Interviewer: A binder has to replace the water on a patch of protein, covering its nonpolar groups while leaving its charges and backbone with suitable partners. Here that patch must be found on a glyoxalase family protein from Lactobacillales.

The target sequence is: MLNKEVGIMLYVDDVDSERDFWQTIGCKIESETETMGYPSFNMRPTADSSALFTVYAKDFIRQVSPEVVDNQPSLLFESEELLMLHAKISAVTDKVSPIQTEPFPSFNFASPSGHYYVVKGV

The starting design, a 68-residue minibinder, is: SSRNLRVTIKVLPYDSKGDRYVAAGYIWDENGKMLDQALIEFSADDDIEEVLDELLEEVKEKVKEILQ

Predicted complex (target, then binder):
Amino acid sequence: MLNKEVGIMLYVDDVDSERDFWQTIGCKIESETETMGYPSFNMRPTADSSALFTVYAKDFIRQVSPEVVDNQPSLLFESEELLMLHAKISAVTDKVSPIQTEPFPSFNFASPSGHYYVVKGV
Amino acid sequence: SSRNLRVTIKVLPYDSKGDRYVAAGYIWDENGKMLDQALIEFSADDDIEEVLDELLEEVKEKVKEILQ
Repeated sequence: MLNKEVGIMLYVDDVDSERDFWQTIGCKIESETETMGYPSFNMRPTADSSALFTVYAKDFIRQVSPEVVDNQPSLLFESEELLMLHAKISAVTDKVSPIQTEPFPSFNFASPSGHYYVVKGV
Repeated sequence: SSRNLRVTIKVLPYDSKGDRYVAAGYIWDENGKMLDQALIEFSADDDIEEVLDELLEEVKEKVKEILQ
């Protein structure tokens, strides 16, 4: 039987820049570590979220599991304060779309990795 | 102890149709951590001076709270 916790792994070129970005926009950084000289960190969208993200350096993944280094999950985040979050993300990057209303209130943004994510208003 | 705060202002397009905007004020500590933000939604027909005055009043209130 699977447990409630789900881990999502993200692979990025610059872990420190990624950590600073996610922390600034409101994610909770829970741990930071180093393995074989490569930084990594854990984060959650909120402190009590069951979704745990672990962000690894691509150079580390190329060394230990090269077959997965190009994997990128498609992620949909939700926000009860879509306008506030949009403005917060806009403070730290230009790679953010205007808010769209169709098919639902949403916008997309890129992290420093260049990967795009979607936020849905709820 | 003394604090060095930085305040930045942006005017952002709000929606893809292009006639709604957000005036955003952001408050940062000296390490680049965002401490708070204020927002005023407006349209092209609104008086920008009134919008910016309202934004600044909210930013001032937030700065006072941070300095306490």

What kind of evidence do we have?

Designer: Every structure and outcome here is computed, and none comes from a binding measurement. Each round is compared with the template, meaning the best design so far. The starting design has no reliable placement on the target, so we cannot say what its residues touch.

Interviewer: Round one is S16G, in a binder loop. What does removing that serine's side chain do?

Designer: The design comes out behind in the prediction, and its position stays uncertain. Glycine gives a loop more freedom, which could make it harder to order, but there are no contacts to support that idea.

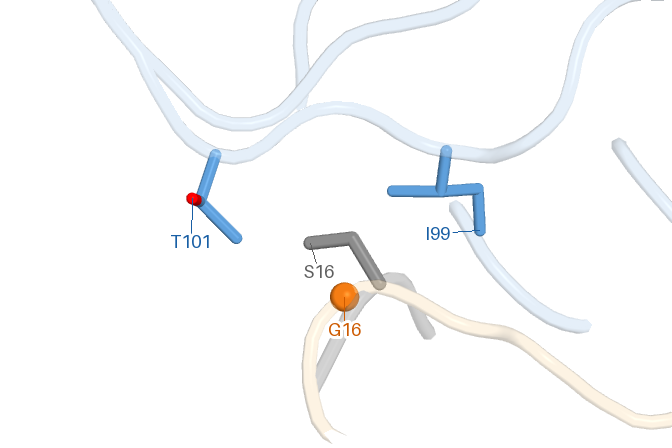
S16G near target I99 and T101, with the old binder laid onto the new pose, the old side chain gray, the new residue orange and target residues blue. Dashes in these pictures mark polar contacts in a single prediction; the text follows the consensus of the predictions, so the two can differ.

Interviewer: Round two pairs V22K on the binder's second strand with L39F on its third.

Designer: Neither original residue has a known partner. The pair is predicted to bind worse, with no dependable pose. One mutation adds charge and the other aromatic bulk, and their effects cannot be separated.

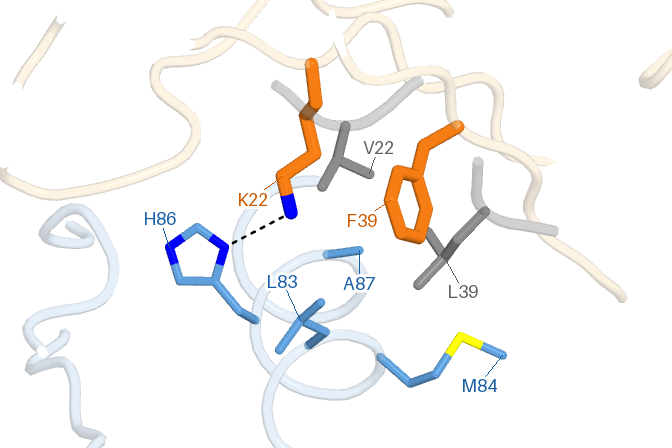
V22K and L39F, with target L83, M84, H86 and A87.

Interviewer: What about A24Q, also on the second strand?

Designer: The alanine has no assigned contact, and with glutamine the modelled interaction gets weaker. A longer polar side chain needs room and hydrogen-bond partners. It may lack them here, though the placement is too doubtful to tell.

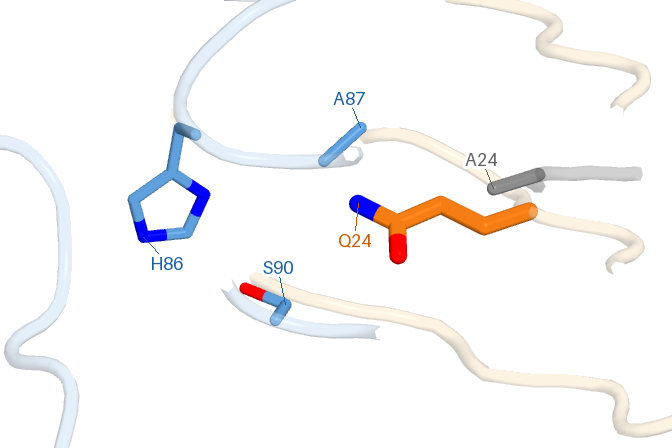
A24Q, with target H86, A87 and S90.

Interviewer: Round four, Q37S, shortens a polar side chain on the third strand.

Designer: We cannot say what that glutamine touches, and predicted binding is about the same without it. Serine does not settle the binder anywhere, so the starting design remains the template.

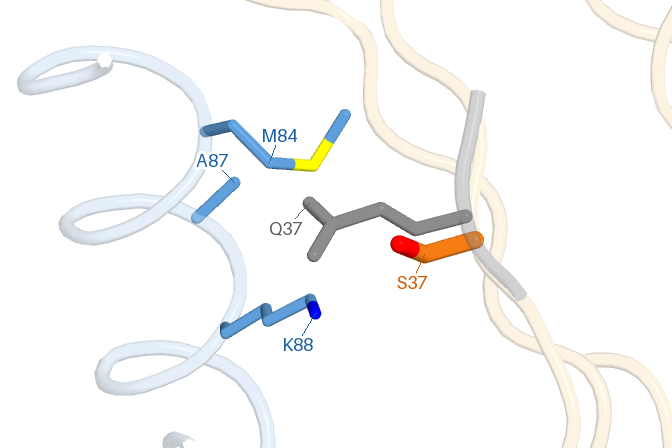
Q37S, with target M84, A87 and K88.

Interviewer: And W28N, on the second strand?

Designer: The tryptophan has no established partner at this stage. With asparagine, the modelled interface deteriorates and the pose remains unresolved. Losing a broad ring may remove surface useful for binding or for the binder's own fold.

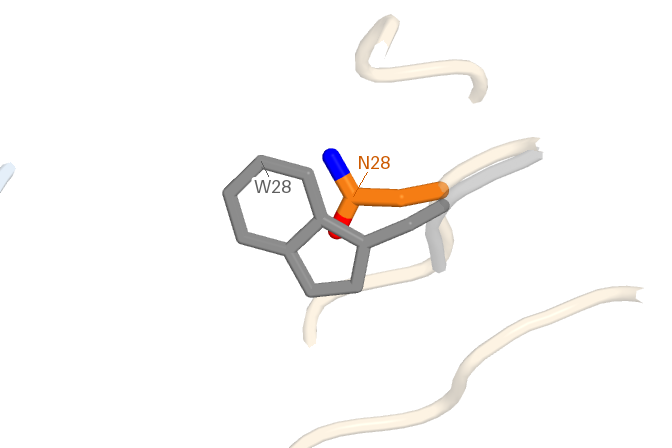
W28N, with the old binder laid onto the new pose and no target residue close enough to draw.

Interviewer: Y26A is two positions along the same strand. How does it fare?

Designer: The tyrosine's contacts are likewise unknown, and predicted binding is weaker with alanine. The mutation removes both a ring and a hydroxyl. Without a credible pose, I cannot say which matters.

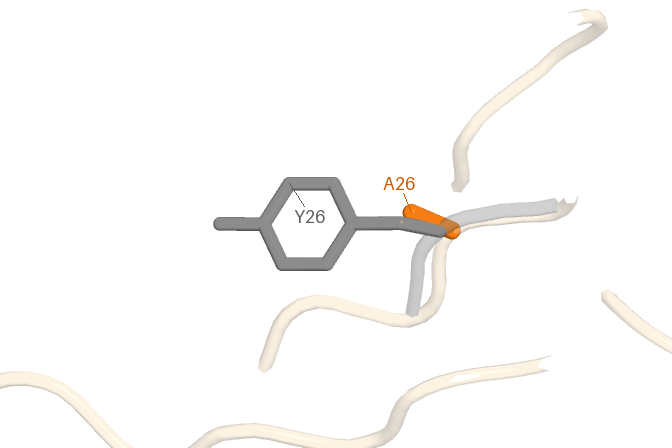
Y26A, with the old binder laid onto the new pose and no target residue within drawing range.

Interviewer: Round seven, D15S, takes a negative charge out of a binder loop.

Designer: That aspartate has no identifiable partner on the target. The serine version comes out behind in the prediction, still without a firm position, so contacts offer no explanation.

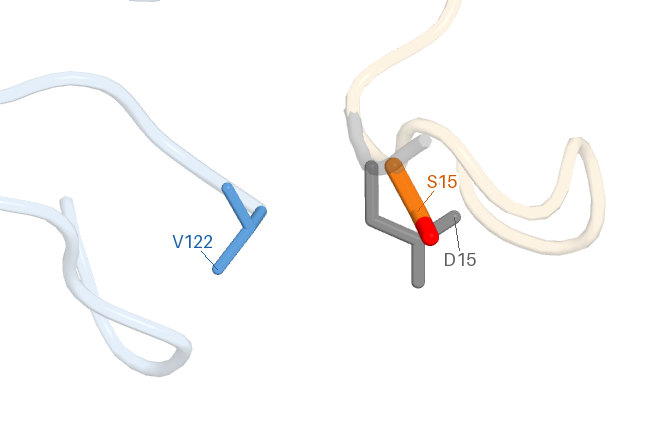
D15S near target V122, with the old binder laid onto the new pose.

Interviewer: What happens when L39Q and E41W go onto the third strand together?

Designer: Neither the leucine nor the glutamate can yet be placed against the target, and the double mutant is predicted to bind worse. It too has no reliable pose. It makes one position polar and another aromatic, and either could be responsible.

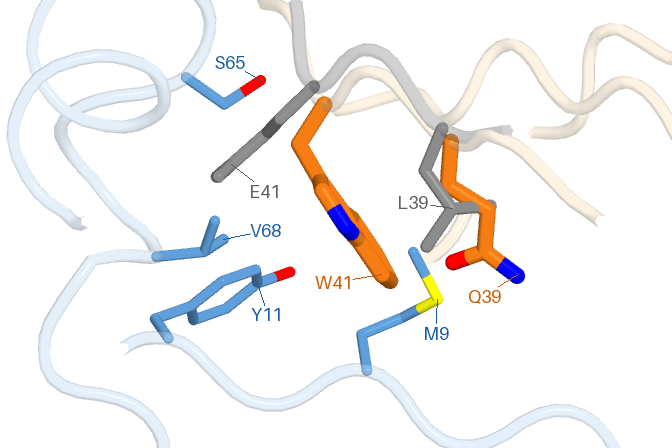
L39Q and E41W near target M9, Y11, S65 and V68, with the old binder laid onto the new pose.

Interviewer: Round nine is K10L, trading charge for hydrocarbon on the first strand.

Designer: From a lysine with no known contact, we go to a design whose modelled interaction is weaker. Its placement is unresolved as well. Extra hydrophobic surface presumably helps only if it meets something suitable.

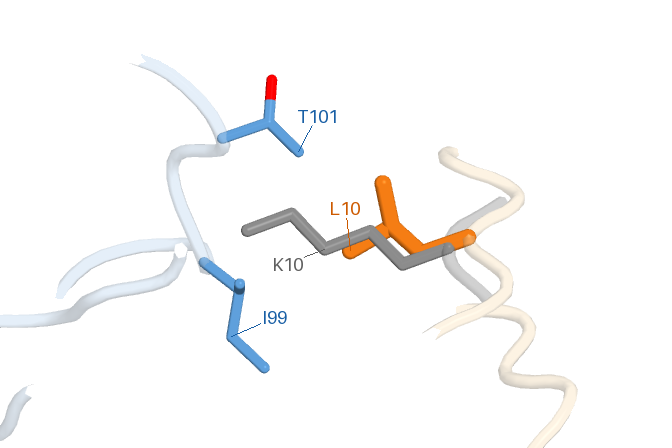
K10L near target I99 and T101, with the old binder laid onto the new pose.

Interviewer: On the same strand, what does L12Y do?

Designer: The leucine has no assignable contact. With tyrosine, the modelled interface improves greatly, and this becomes the template. The binder now has a credible pose, with Y12 resting against target S90. The larger ring may help select one placement, although that contact hardly explains so large a change.

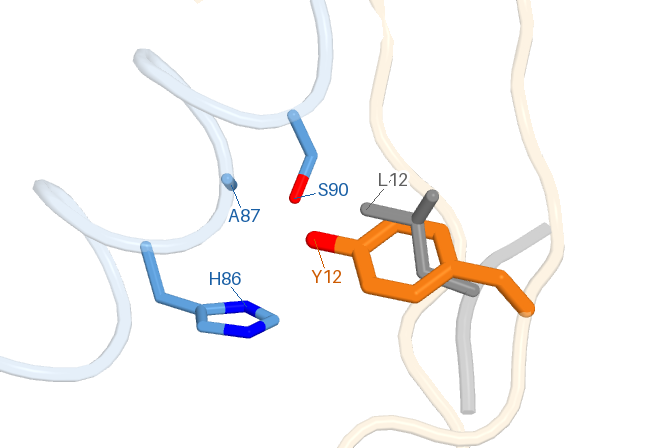
L12Y, with target H86, A87 and S90.

Interviewer: Round eleven adds S43D on the third strand. Does that serine touch anything?

Designer: It makes no consistent contact with the target. Even so, predicted binding is far weaker with aspartate, and the reliable pose disappears. Contacts do not explain this. Aspartate tends to be poorly suited to strands, so it may disturb the binder itself. The template keeps S43.

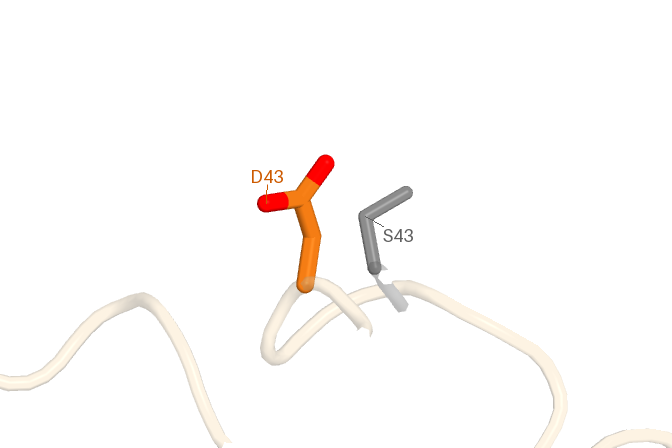
S43D, with no target residue near enough to be shown.

Interviewer: Next, Q37D puts an aspartate elsewhere on that strand.

Designer: In the template, Q37 hydrogen-bonds to the backbone of target M84 and lies against M84 and K88. The mutant comes out ahead in the prediction and is carried forward. D37 gives up M84 but stays against K88, now forming a salt bridge. Charge pairing is a plausible reason, and it fits the lack of benefit from serine, though that was in a design without a settled pose.

The binder also shifts. Its Y12 gains contact with target A87, and its Y14 both touches and hydrogen-bonds to H86. Meanwhile, binder K10 loses a hydrogen bond to the S90 backbone, Y14 loses a backbone-to-backbone bond with I99, and Y26 stops packing against A87. The gain may reflect this whole rearrangement.

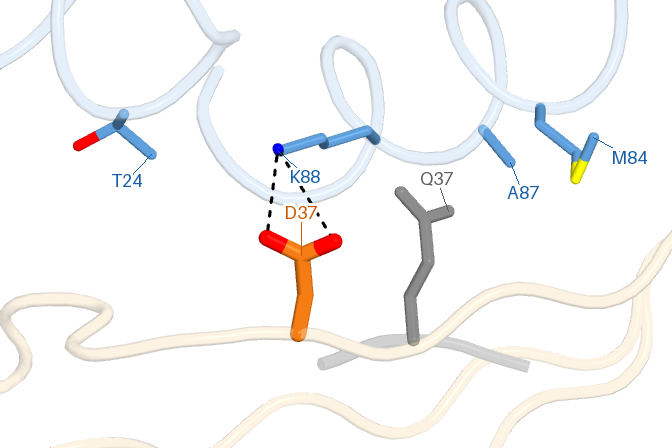
Q37D, with target T24, M84, A87 and K88.

Interviewer: Round thirteen combines Y26E with E41W. What are those residues doing beforehand?

Designer: Binder Y26 hydrogen-bonds to the backbone of target A87 and leans on A91, while binder E41 lies across L83 and M84. With both replaced, the modelled interface deteriorates, so the template stands.

The binder adopts a different pose. E26 forms a salt bridge with target R19 and a hydrogen bond with Q23, and W41 meets T24, K88, A91 and V92. These contacts look reasonable but apparently do not compensate for the arrangement they replace. Both designs containing E41W fall behind, yet it never appears alone, so I cannot single it out.

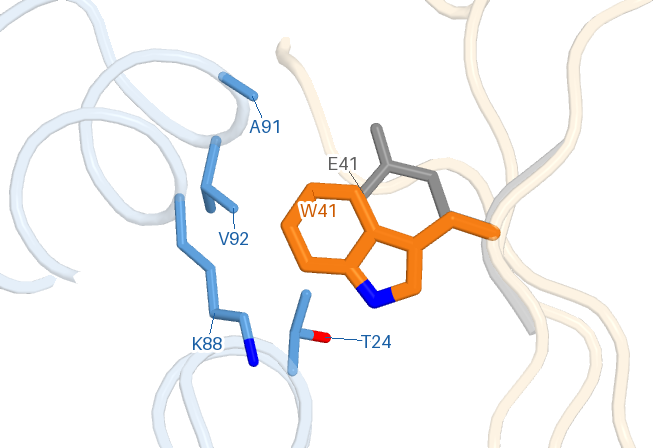
E41W near target T24, K88, A91 and V92, with the old binder laid onto the new pose.

Interviewer: What about K17L, in the loop following the first strand?

Designer: The lysine has no steady partner on the target. With leucine, the modelled interaction gets stronger, and this is the new template. L17 nestles against target L83 and I99, probably shielding those nonpolar side chains from water without the cost of burying a charge.

Nearby, binder Y12 gains a hydrogen bond to the A87 backbone, Y14 gains one to the L83 backbone while losing its packing against A87, and R20 comes to rest on L83.

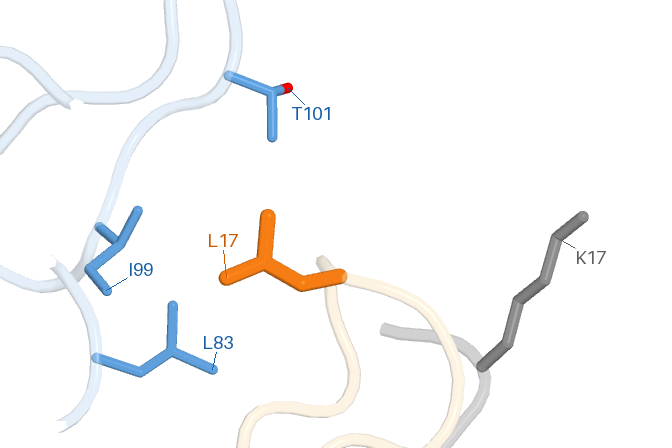
K17L, with target L83, I99 and T101.

Interviewer: Round fifteen is L67E, in the binder's helix.

Designer: That leucine has no persistent contact with the target, and predicted binding is essentially unchanged. Glutamate finds no partner either, as one might expect away from the interface. The template retains leucine.

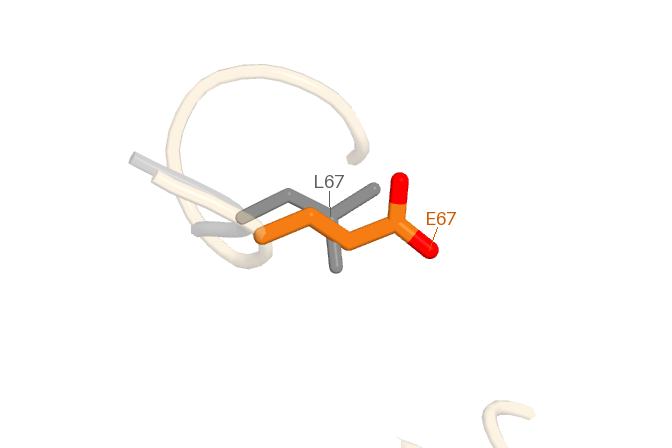
L67E, with no target residue close enough to appear.

Interviewer: And Y12L together with L17M?

Designer: Going in, binder Y12 lies against target A87 and hydrogen-bonds to its backbone, while L17 covers L83 and I99. The pair is predicted to bind better and becomes the template.

L12 keeps the A87 packing without the hydrogen bond. M17 holds L83 and I99 and also reaches P105, perhaps because methionine is longer and more flexible. Binder S16 gains a hydrogen bond to the I99 backbone, and binder M34 gains contact with V92. Neither mutation can take the credit alone. Still, the tyrosine that helped so much earlier is dispensable here, possibly because other contacts now hold the pose.

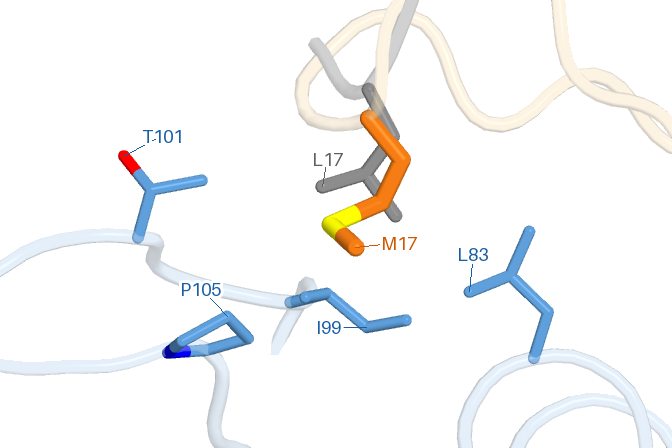
L17M, with target L83, I99, T101 and P105.

Interviewer: Which design is best overall?

Designer: That last one. It comes out far ahead of the start in the prediction, with a confidently modelled interface. Since position 12 is back to leucine, it differs from the start only by K17M and Q37D.

Its sequence is: SSRNLRVTIKVLPYDSMGDRYVAAGYIWDENGKMLDDALIEFSADDDIEEVLDELLEEVKEKVKEILQ

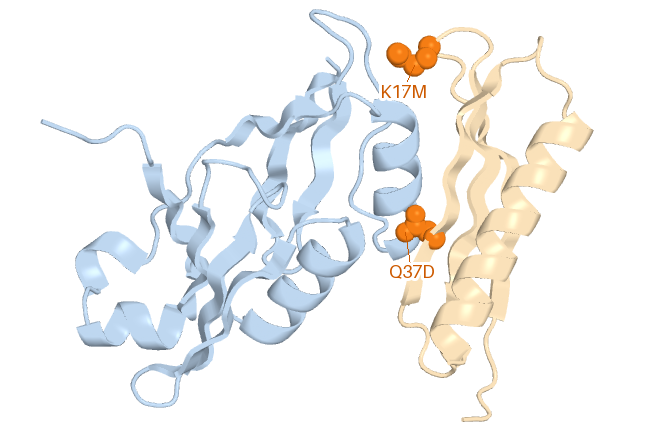
The whole final complex, with the target pale blue, the binder pale orange and the side chains that differ from the start as orange spheres.

Interviewer: So what does this target want from a binder?

Designer: The predictions favor a sheet laid against the target's helical surface from L83 to V92, with a loop reaching I99 and P105. They favor a nonpolar side chain at binder position 17, leucine or methionine, to cover L83 and I99, and a negative one at 37 to pair with K88. Position 12 covers A87 with leucine or tyrosine.

The rest of the modelled interface suggests what to preserve, though not every position has been varied alone. Binder Y14 and Y26 combine ring packing with hydrogen bonds, Y14 to H86 and the L83 and A87 backbone, Y26 to the A87 backbone. Binder S16 bonds to the I99 backbone. Nonpolar cover comes from binder V22 over L83, M84 and A87, L39 over M84 and K88, W28 over A91, and M34 over T24 and V92. Binder R20 and E41 also lie against L83.

The predictions argue against stripping the rings from 26 or 28, putting glycine at 16 or, especially, placing aspartate at 43. They favor hydrophobic groups and charges where the target offers a matching partner within the same pose.